Q: The target is a plasmid stabilization system protein from an unclassified Methanothrix, and the binder is a nanobody, numbered sequentially.

Target: MSFRVVFSSKSCKTIKSFDQEFKNRIKQAIQALGDDPWEKGTMKVKGHTYVRRKRVGNYRIIYRIDQERGEILIALVSKRDEETYKFDI

Starting binder: QVQLVESGGGLVQAGGSLRLSCAASGSIADAYILGWYRQAPGKERELVAAISWEIFDQYADSVKGRFTISRDNAKNTVYLQMNSLKPEDTAVYYCNFERPRRPDDPYDRDNYWGKGTPVTVSS

The predicted pose of the binder on its target:
């Protein structure tokens, strides 16, 4: 069963800011997450049971799975450099 | 409160087309998600198509390439264009609209449903 995909306002704003080619790459990756949120190439986010991440280019998609609602929330789309500090602390 | 009113359903022969409309009594511009669902007799309600904000569309596999969801924020209306209809598409179609109550809590949403519009596709 495919998951419904929703976006935080922050992730929506970030995706709108990309050039069309990268915007298409991000949306294609998100479509795949909607089909299988646990697909190969995704990883758990340390300290967060329902939060996972997927890399696309120099960015990571941070998303939360809500099985009761049958949806995933695209919480953040951020550059790798920002995530380095979060994970080291 | 937002009221949702579907229209455009009816009886159509297989291979035909219908355009469903869902008119909202208020603004839809701040929707997390707008969607069309359907329920056939004896089956569970299923997602047909959804738009998340203005950036992402989804479709059930059974309707991909045949159905198109769209929105007109100026008219507070969402549409479902249904082409190449099959008897398996026979159902009551429901419009759904969810919006945030608070910008920092994506799970605290107002959730609105229409009463549904029946679609019958004859062979």
């Amino acid at each position: 069963m495919s998951f419904r995909v929703v976006f935080s306002s922050k992730s929506c704003k970030t995706i709108k800011s990309f050039d069309q080619e990268f915007k298409n790459r991000i949306k294609q990756a998100i479509q795949a997450l909607g089909d299988d949120p646990w697909e190969k190439g995704t990883m758990k986010v340390k300290g967060h049971t329902y939060v996972r991440r997927k890399r696309v280019g120099n960015y990571r998609i941070i998303y939360r799975i809500d099985q009761e609602r049958g949806e995933i929330l695209i919480a953040l789309v951020s550059k790798r450099d920002e995530e380095t500090y979060k994970f080291d602390i | 409160q937002v009221q949702l009113v579907e229209s455009g359903g009816g009886l159509v022969q297989a291979g035909g087309s219908l355009r469903l409309s869902c008119a909202a009594s208020g603004s839809i511009a701040d929707a997390y998600i707008l969607g069309w669902y359907r329920q056939a007799p004896g089956k569970e309600r299923e997602l047909v198509a959804a738009i998340s904000w203005e950036i992402f569309d989804q479709y059930a596999d059974s309707v991909k390439g045949r159905f198109t969801i769209s929105r007109d924020n100026a008219k507070n209306t969402v549409y479902l264009q249904m082409n190449s209809l099959k008897p398996e598409d026979t159902a009551v179609y429901y419009c759904n609209f969810e919006r945030p109550r608070r910008p920092d809590d994506p799970y605290d949403r107002d959730n609105y449903w229409g009463k549904g519009t029946p679609v019958t596709v004859s062979s």

How does the starting design sit?

A: Every structure and outcome here is computed, not measured. The binder's CDR2 lies along the target strand running from R4 to F7, with its W53, I55 and F56 reaching toward the neighbouring helices. Binder Y37 and E98 engage target R4, while CDR3 rests against target R64, R69, E71 and L73.

Q: How should I55F rank against the starting design?

A: Below it in predicted binding. The CDR2 isoleucine packs against target F7, C12, I15 and K16. Phenylalanine keeps these and adds packing on target K27, so the contacts do not explain the decline.

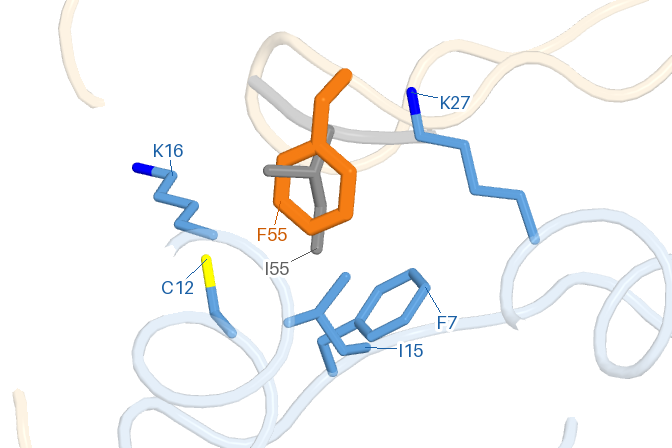
I55F beside target F7, C12, I15, K16 and K27, with the old side chain gray, the new one orange and target residues blue. In every panel, a dashed line is a polar contact in that particular model; the text goes by what most predictions agree on, which may be fewer bonds.

Q: What does F56L do to recognition of the target?

A: Predicted recognition looks essentially the same. Leucine gives up the ring's contacts with target K27 and I30 but holds V5, F7 and Q31. A smaller hydrophobic side chain seems adequate at this CDR2 position, though the starting design remains the current lead.

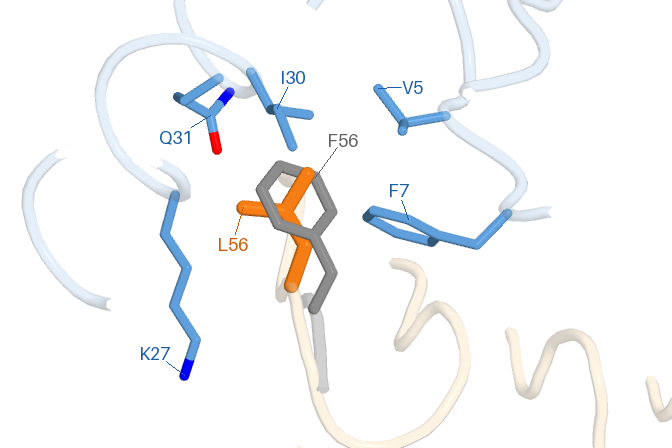
F56L with target V5, F7, K27, I30 and Q31.

Q: Is complex formation favoured or disfavoured by Q58Y?

A: Strongly disfavoured, in the prediction. This CDR2 glutamine hydrogen-bonds to the backbone of target F3 and V5, whereas tyrosine contacts target S2 instead. An amide can both donate and accept hydrogen bonds along a strand edge, an arrangement the bulky ring probably cannot reproduce.

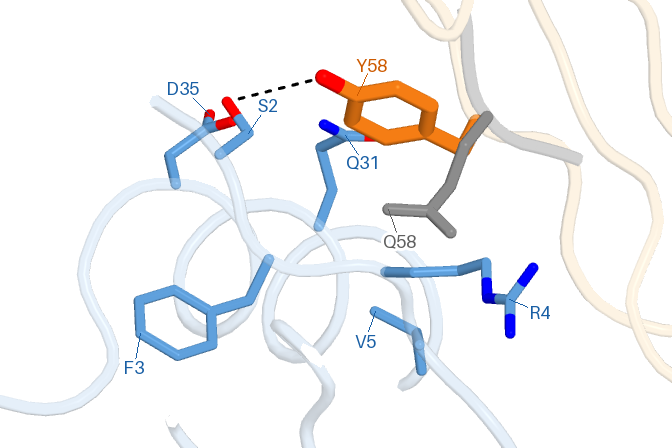
Q58Y with target S2, F3, R4 and V5.

Q: Does N96D disrupt association?

A: No, predicted association is essentially unaffected. At the base of CDR3, asparagine only grazes target R4, while aspartate forms a salt bridge with it. Binder E98 already pairs with that arginine, which may make another acid redundant. The edit is not kept.

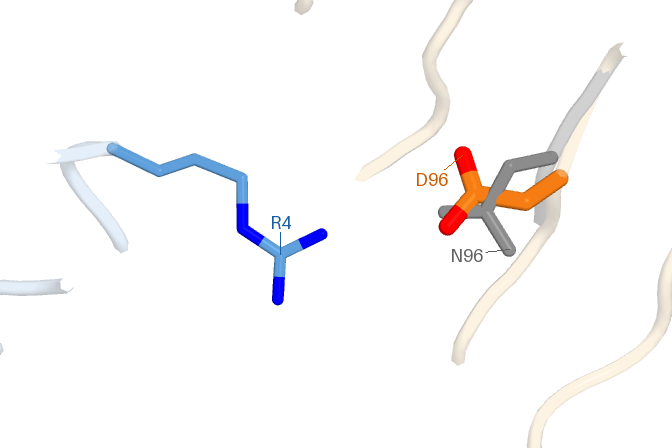
N96D with target R4.

Q: If we introduce Y32L, should the binder improve?

A: Yes, improvement is expected. The CDR1 tyrosine hardly reaches target F7, whereas leucine packs against target V6. A branched aliphatic side chain plausibly fits this exposed valine better. The variant becomes the current lead.

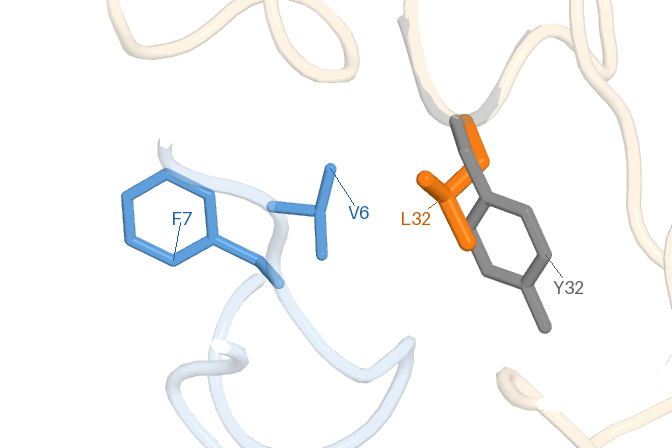
Y32L with target V6 and F7.

Q: Should L32R+S52G+Y107N be considered a gain-of-binding variant?

A: No, it is predicted to lose a great deal of binding. Arginine still meets target V6, but glycine in CDR2 loses the serine's hydrogen bond to the target V5 backbone. In CDR3, asparagine trades the tyrosine's packing on target R64 and L73 for a hydrogen bond to R69. No single edit can be blamed.

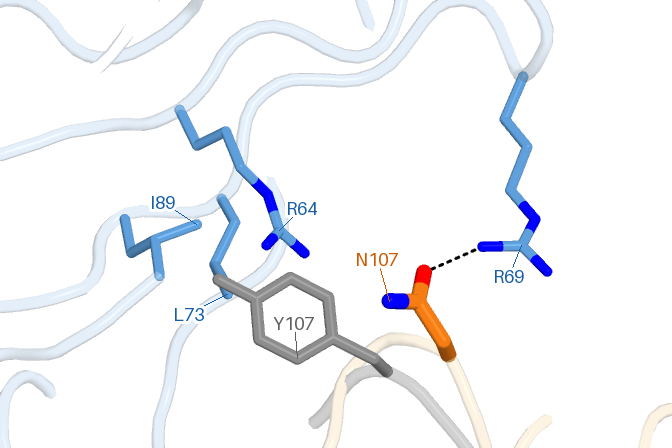
Y107N with target R64, R69, L73 and I89.

Q: Where should F56P rank against the current lead?

A: Far below it in predicted binding. Of the ring's partners, proline retains only target Q31, and binder W53 loses its hydrogen bond to the target F7 backbone. Proline's short reach and constrained backbone probably unsettle the CDR2 loop.

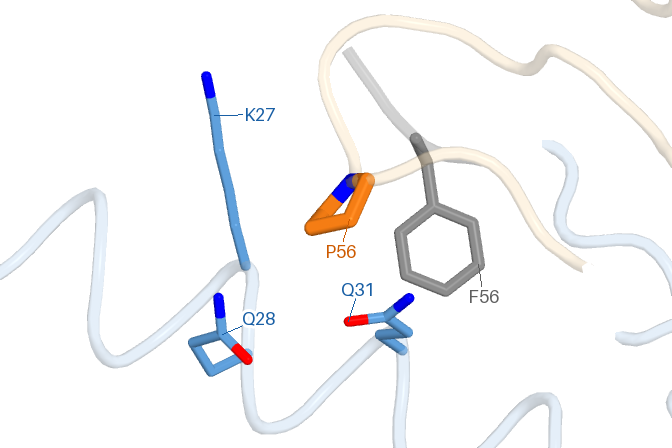
F56P with target K27, Q28 and Q31, the old binder laid onto the new pose.

Q: How does L32F+S52T+E98L affect recognition?

A: Predicted recognition suffers badly. Phenylalanine and threonine preserve their predecessors' contacts, but leucine cannot replace the glutamate's salt bridge to target R4. Binder W53 also comes away from target F7. The missing charge pair is a plausible cause, though it is not isolated.

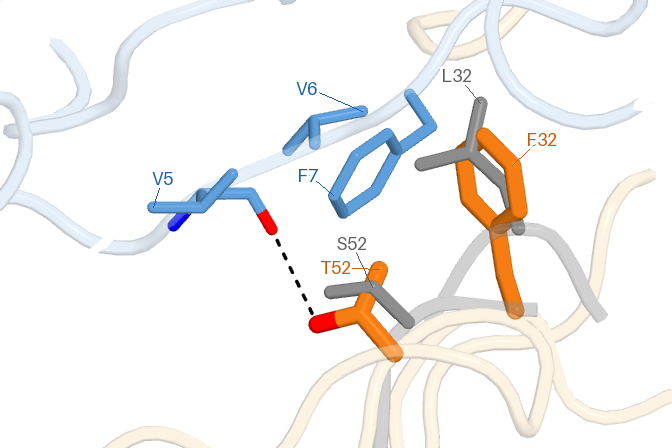
S52T and L32F with target V5, V6 and F7.

Q: Does E98D+Y107L+R109N favour complex formation?

A: It is predicted to be strongly disfavoured, with no reliable placement of the binder. In the current lead, these CDR3 positions supply salt bridges to target R4 and E71 and packing on R64 and L73. Altering them together may weaken that whole side, but the new contacts cannot be trusted.

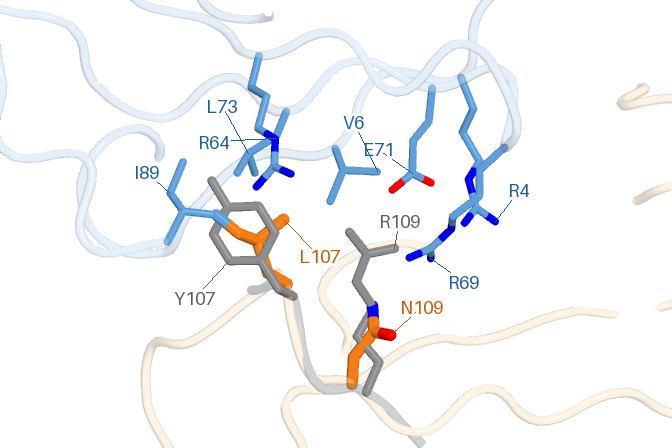
Y107L and R109N with target R4, R64, R69, E71 and L73.

Q: Would F56G disrupt association?

A: Yes, the predicted disruption is severe. Glycine makes no lasting target contact, and binder I55 loses its packing on target C12 and K16. Together with leucine and proline, this suggests position 56 needs enough hydrophobic bulk to reach target V5 and F7.

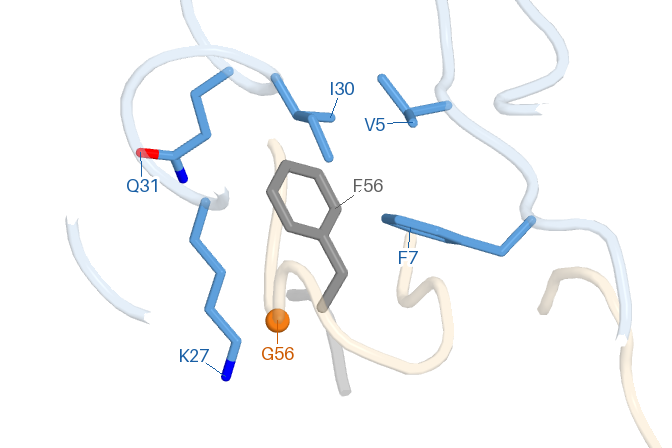
F56G with target V5, F7, K27, I30 and Q31.

Q: Should we expect improvement from I33W+F56Y+D57Y?

A: No, expect no meaningful change. Tryptophan in CDR1 covers target R4 and V6 as isoleucine does, and tyrosine at 56 still reaches target V5, F7 and I30. Position 57 goes from brushing target Q31 to no stable contact. The main packing survives, and the current lead stays.

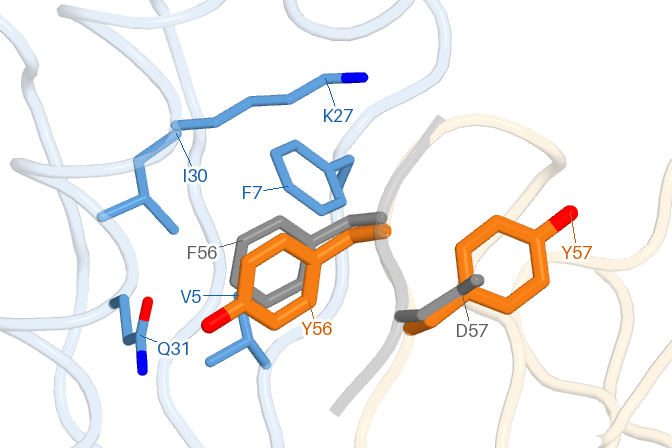
F56Y and D57Y with target V5, F7, K27, I30 and Q31.

Q: Does I55W+Q58L+R109E gain binding?

A: No, a large loss is predicted. Tryptophan packs on target F7, I15 and K27 but lacks the backbone hydrogen bond to K27. Leucine cannot make the glutamine's bonds to the target strand, and the charge reversal at 109 removes the salt bridge to target E71. Any of these could contribute.

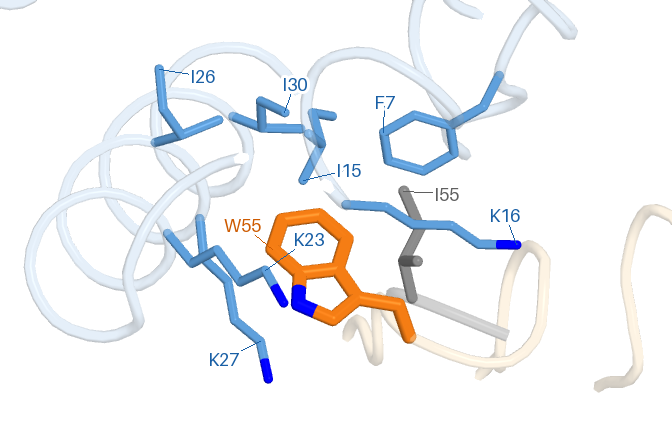
I55W with target F7, I15, K23, I26 and K27.

Q: How should I33A rank?

A: Above the current lead in predicted binding, and it takes over. Alanine largely withdraws from target R4 and V6. Meanwhile, binder A50 packs on R4, and binder S52 packs on V6 and moves its hydrogen bond from the target V5 backbone to F7. The neighbours may settle better, although the tolerated tryptophan variant argues against simple crowding.

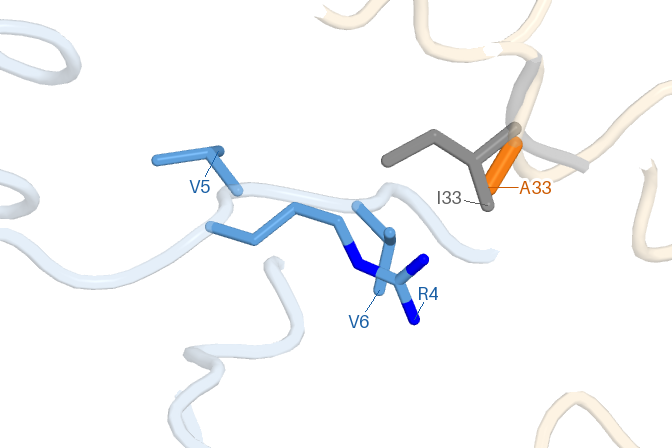
I33A with target R4, V5 and V6.

Q: What is the effect of L32H+P106L+Y107L on recognition?

A: Predicted recognition falls sharply. Histidine still meets target V6, and leucine at 106 keeps the proline's contacts with target S8 and L73. However, leucine at 107 loses L73, and binder P103 loses its backbone hydrogen bond to target S9. CDR3 may be reshaped, but the edits cannot be separated.

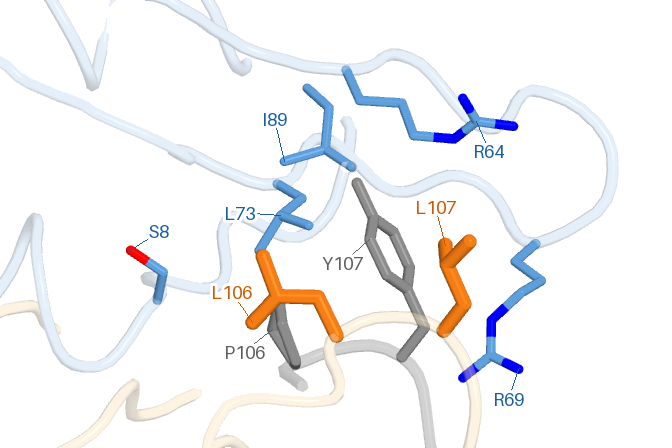
Y107L and P106L with target S8, R64, L73 and I89.

Q: Is complex formation favoured by I55F+F56L+D57N?

A: Favoured, by prediction, making this the current lead. Phenylalanine at 55 leaves target C12 and K16 and packs along the helix bearing K23, I26 and K27. Leucine at 56 holds target V5 and F7, while position 57 still only skims target Q31. Since I55F alone lowers predicted binding in the starting design, a smaller neighbour may give its ring room, though D57N or the earlier CDR1 edits could also matter.

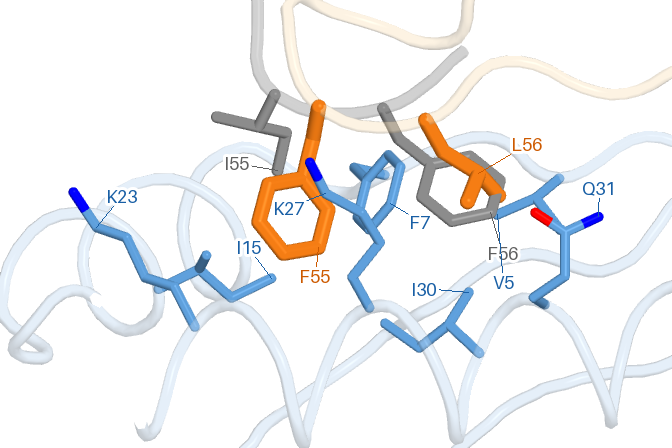
I55F and F56L with target V5, F7, I15, K23 and K27.

Q: Does L32N disrupt association?

A: Yes, predicted association is heavily disrupted. Asparagine gains a hydrogen bond to the target F7 backbone but gives up leucine's packing on V6. The backbone bond between binder Y59 and target M1 also disappears. A polar bond here apparently does not repay the lost hydrophobic contact.

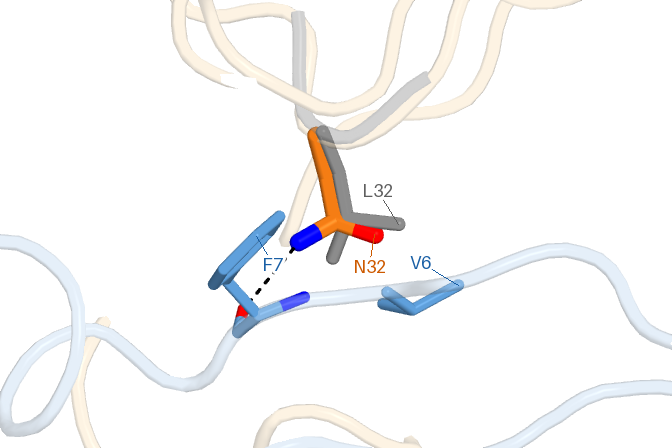
L32N with target V6 and F7.

Q: Should the binder improve with A33I+F55I+N57D?

A: No, expect a decline. These edits restore the starting residues while leaving binder L32 and L56. Isoleucine at 55 regains target C12 but loses K23 and I26. Isoleucine at 33 regains target V6, binder A50 leaves target R4, and position 57 remains marginal. This supports the replaced residues as a set, without singling one out.

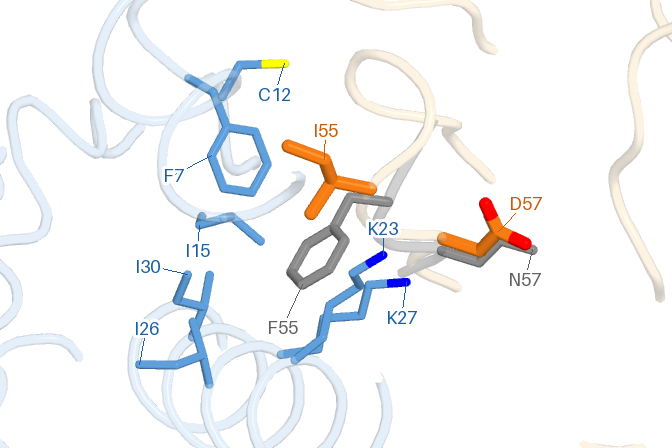
F55I and N57D with target F7, C12, I15, K23, I26 and K27.

Q: Is S52D+P106V+R109L a gain-of-binding variant?

A: No, it is predicted to lose heavily, and its position on the target is too uncertain to read contacts from. The edits replace the serine that bonds to the target V5 backbone, the proline on target L73 and the arginine paired with target E71. Burying an acid beside the strand could be costly, but that is conjecture.

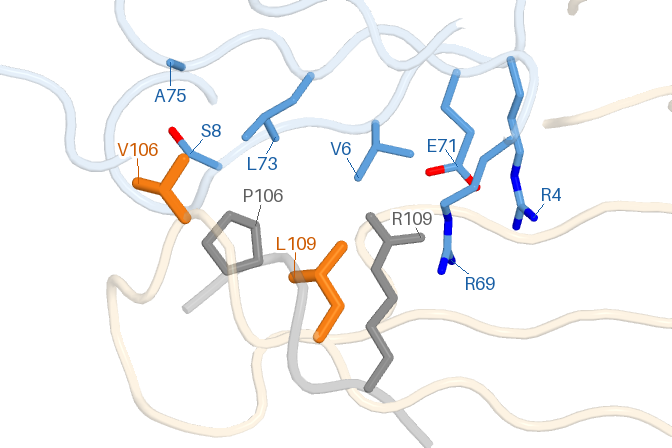
P106V and R109L with target R4, V6, E71 and L73.

Q: Which design is best overall?

A: The one carrying Y32L+I33A+I55F+F56L+D57N. Its predicted binding is far better than the starting design's, and its modelled interface is confident.

Final binder: QVQLVESGGGLVQAGGSLRLSCAASGSIADALALGWYRQAPGKERELVAAISWEFLNQYADSVKGRFTISRDNAKNTVYLQMNSLKPEDTAVYYCNFERPRRPDDPYDRDNYWGKGTPVTVSS

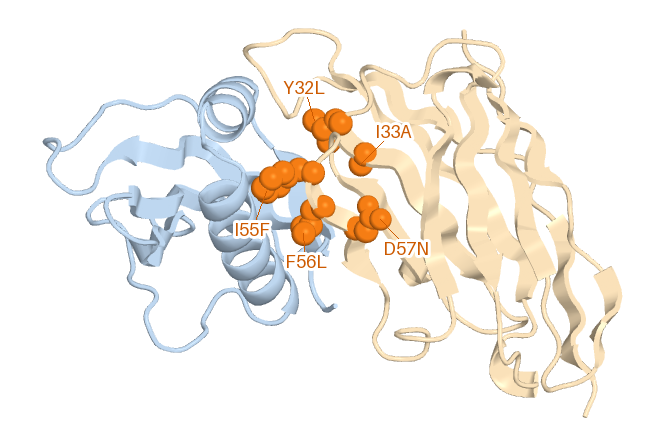
The whole final complex, with the target pale blue, the binder pale orange and side chains that differ from the start as orange spheres.

Q: What does this target want from a binder?

A: The predictions favour hydrogen bonds along its exposed strand, flanked by hydrophobic packing. Binder Q58 and S52 supply bonds to the strand backbone, while Y37 and E98 hold target R4. Leucine suits binder position 32, over target V6, with alanine beside it at 33.

Between target F7 and the helices, they favour binder W53 with F55 and L56, the phenylalanine helping only in combination. Position 56 needs a substantial hydrophobic side chain, whereas 57 has little direct contact. In CDR3, they support keeping P106 and Y107 against target L73 and R109 against target E71, although those positions change only alongside others.

They disfavour glycine or proline at binder position 56, tyrosine at 58, asparagine at 32, and combinations that strip the existing salt bridges or CDR3 packing. An added contact is not enough in itself, since even a new salt bridge to target R4 brings no predicted gain.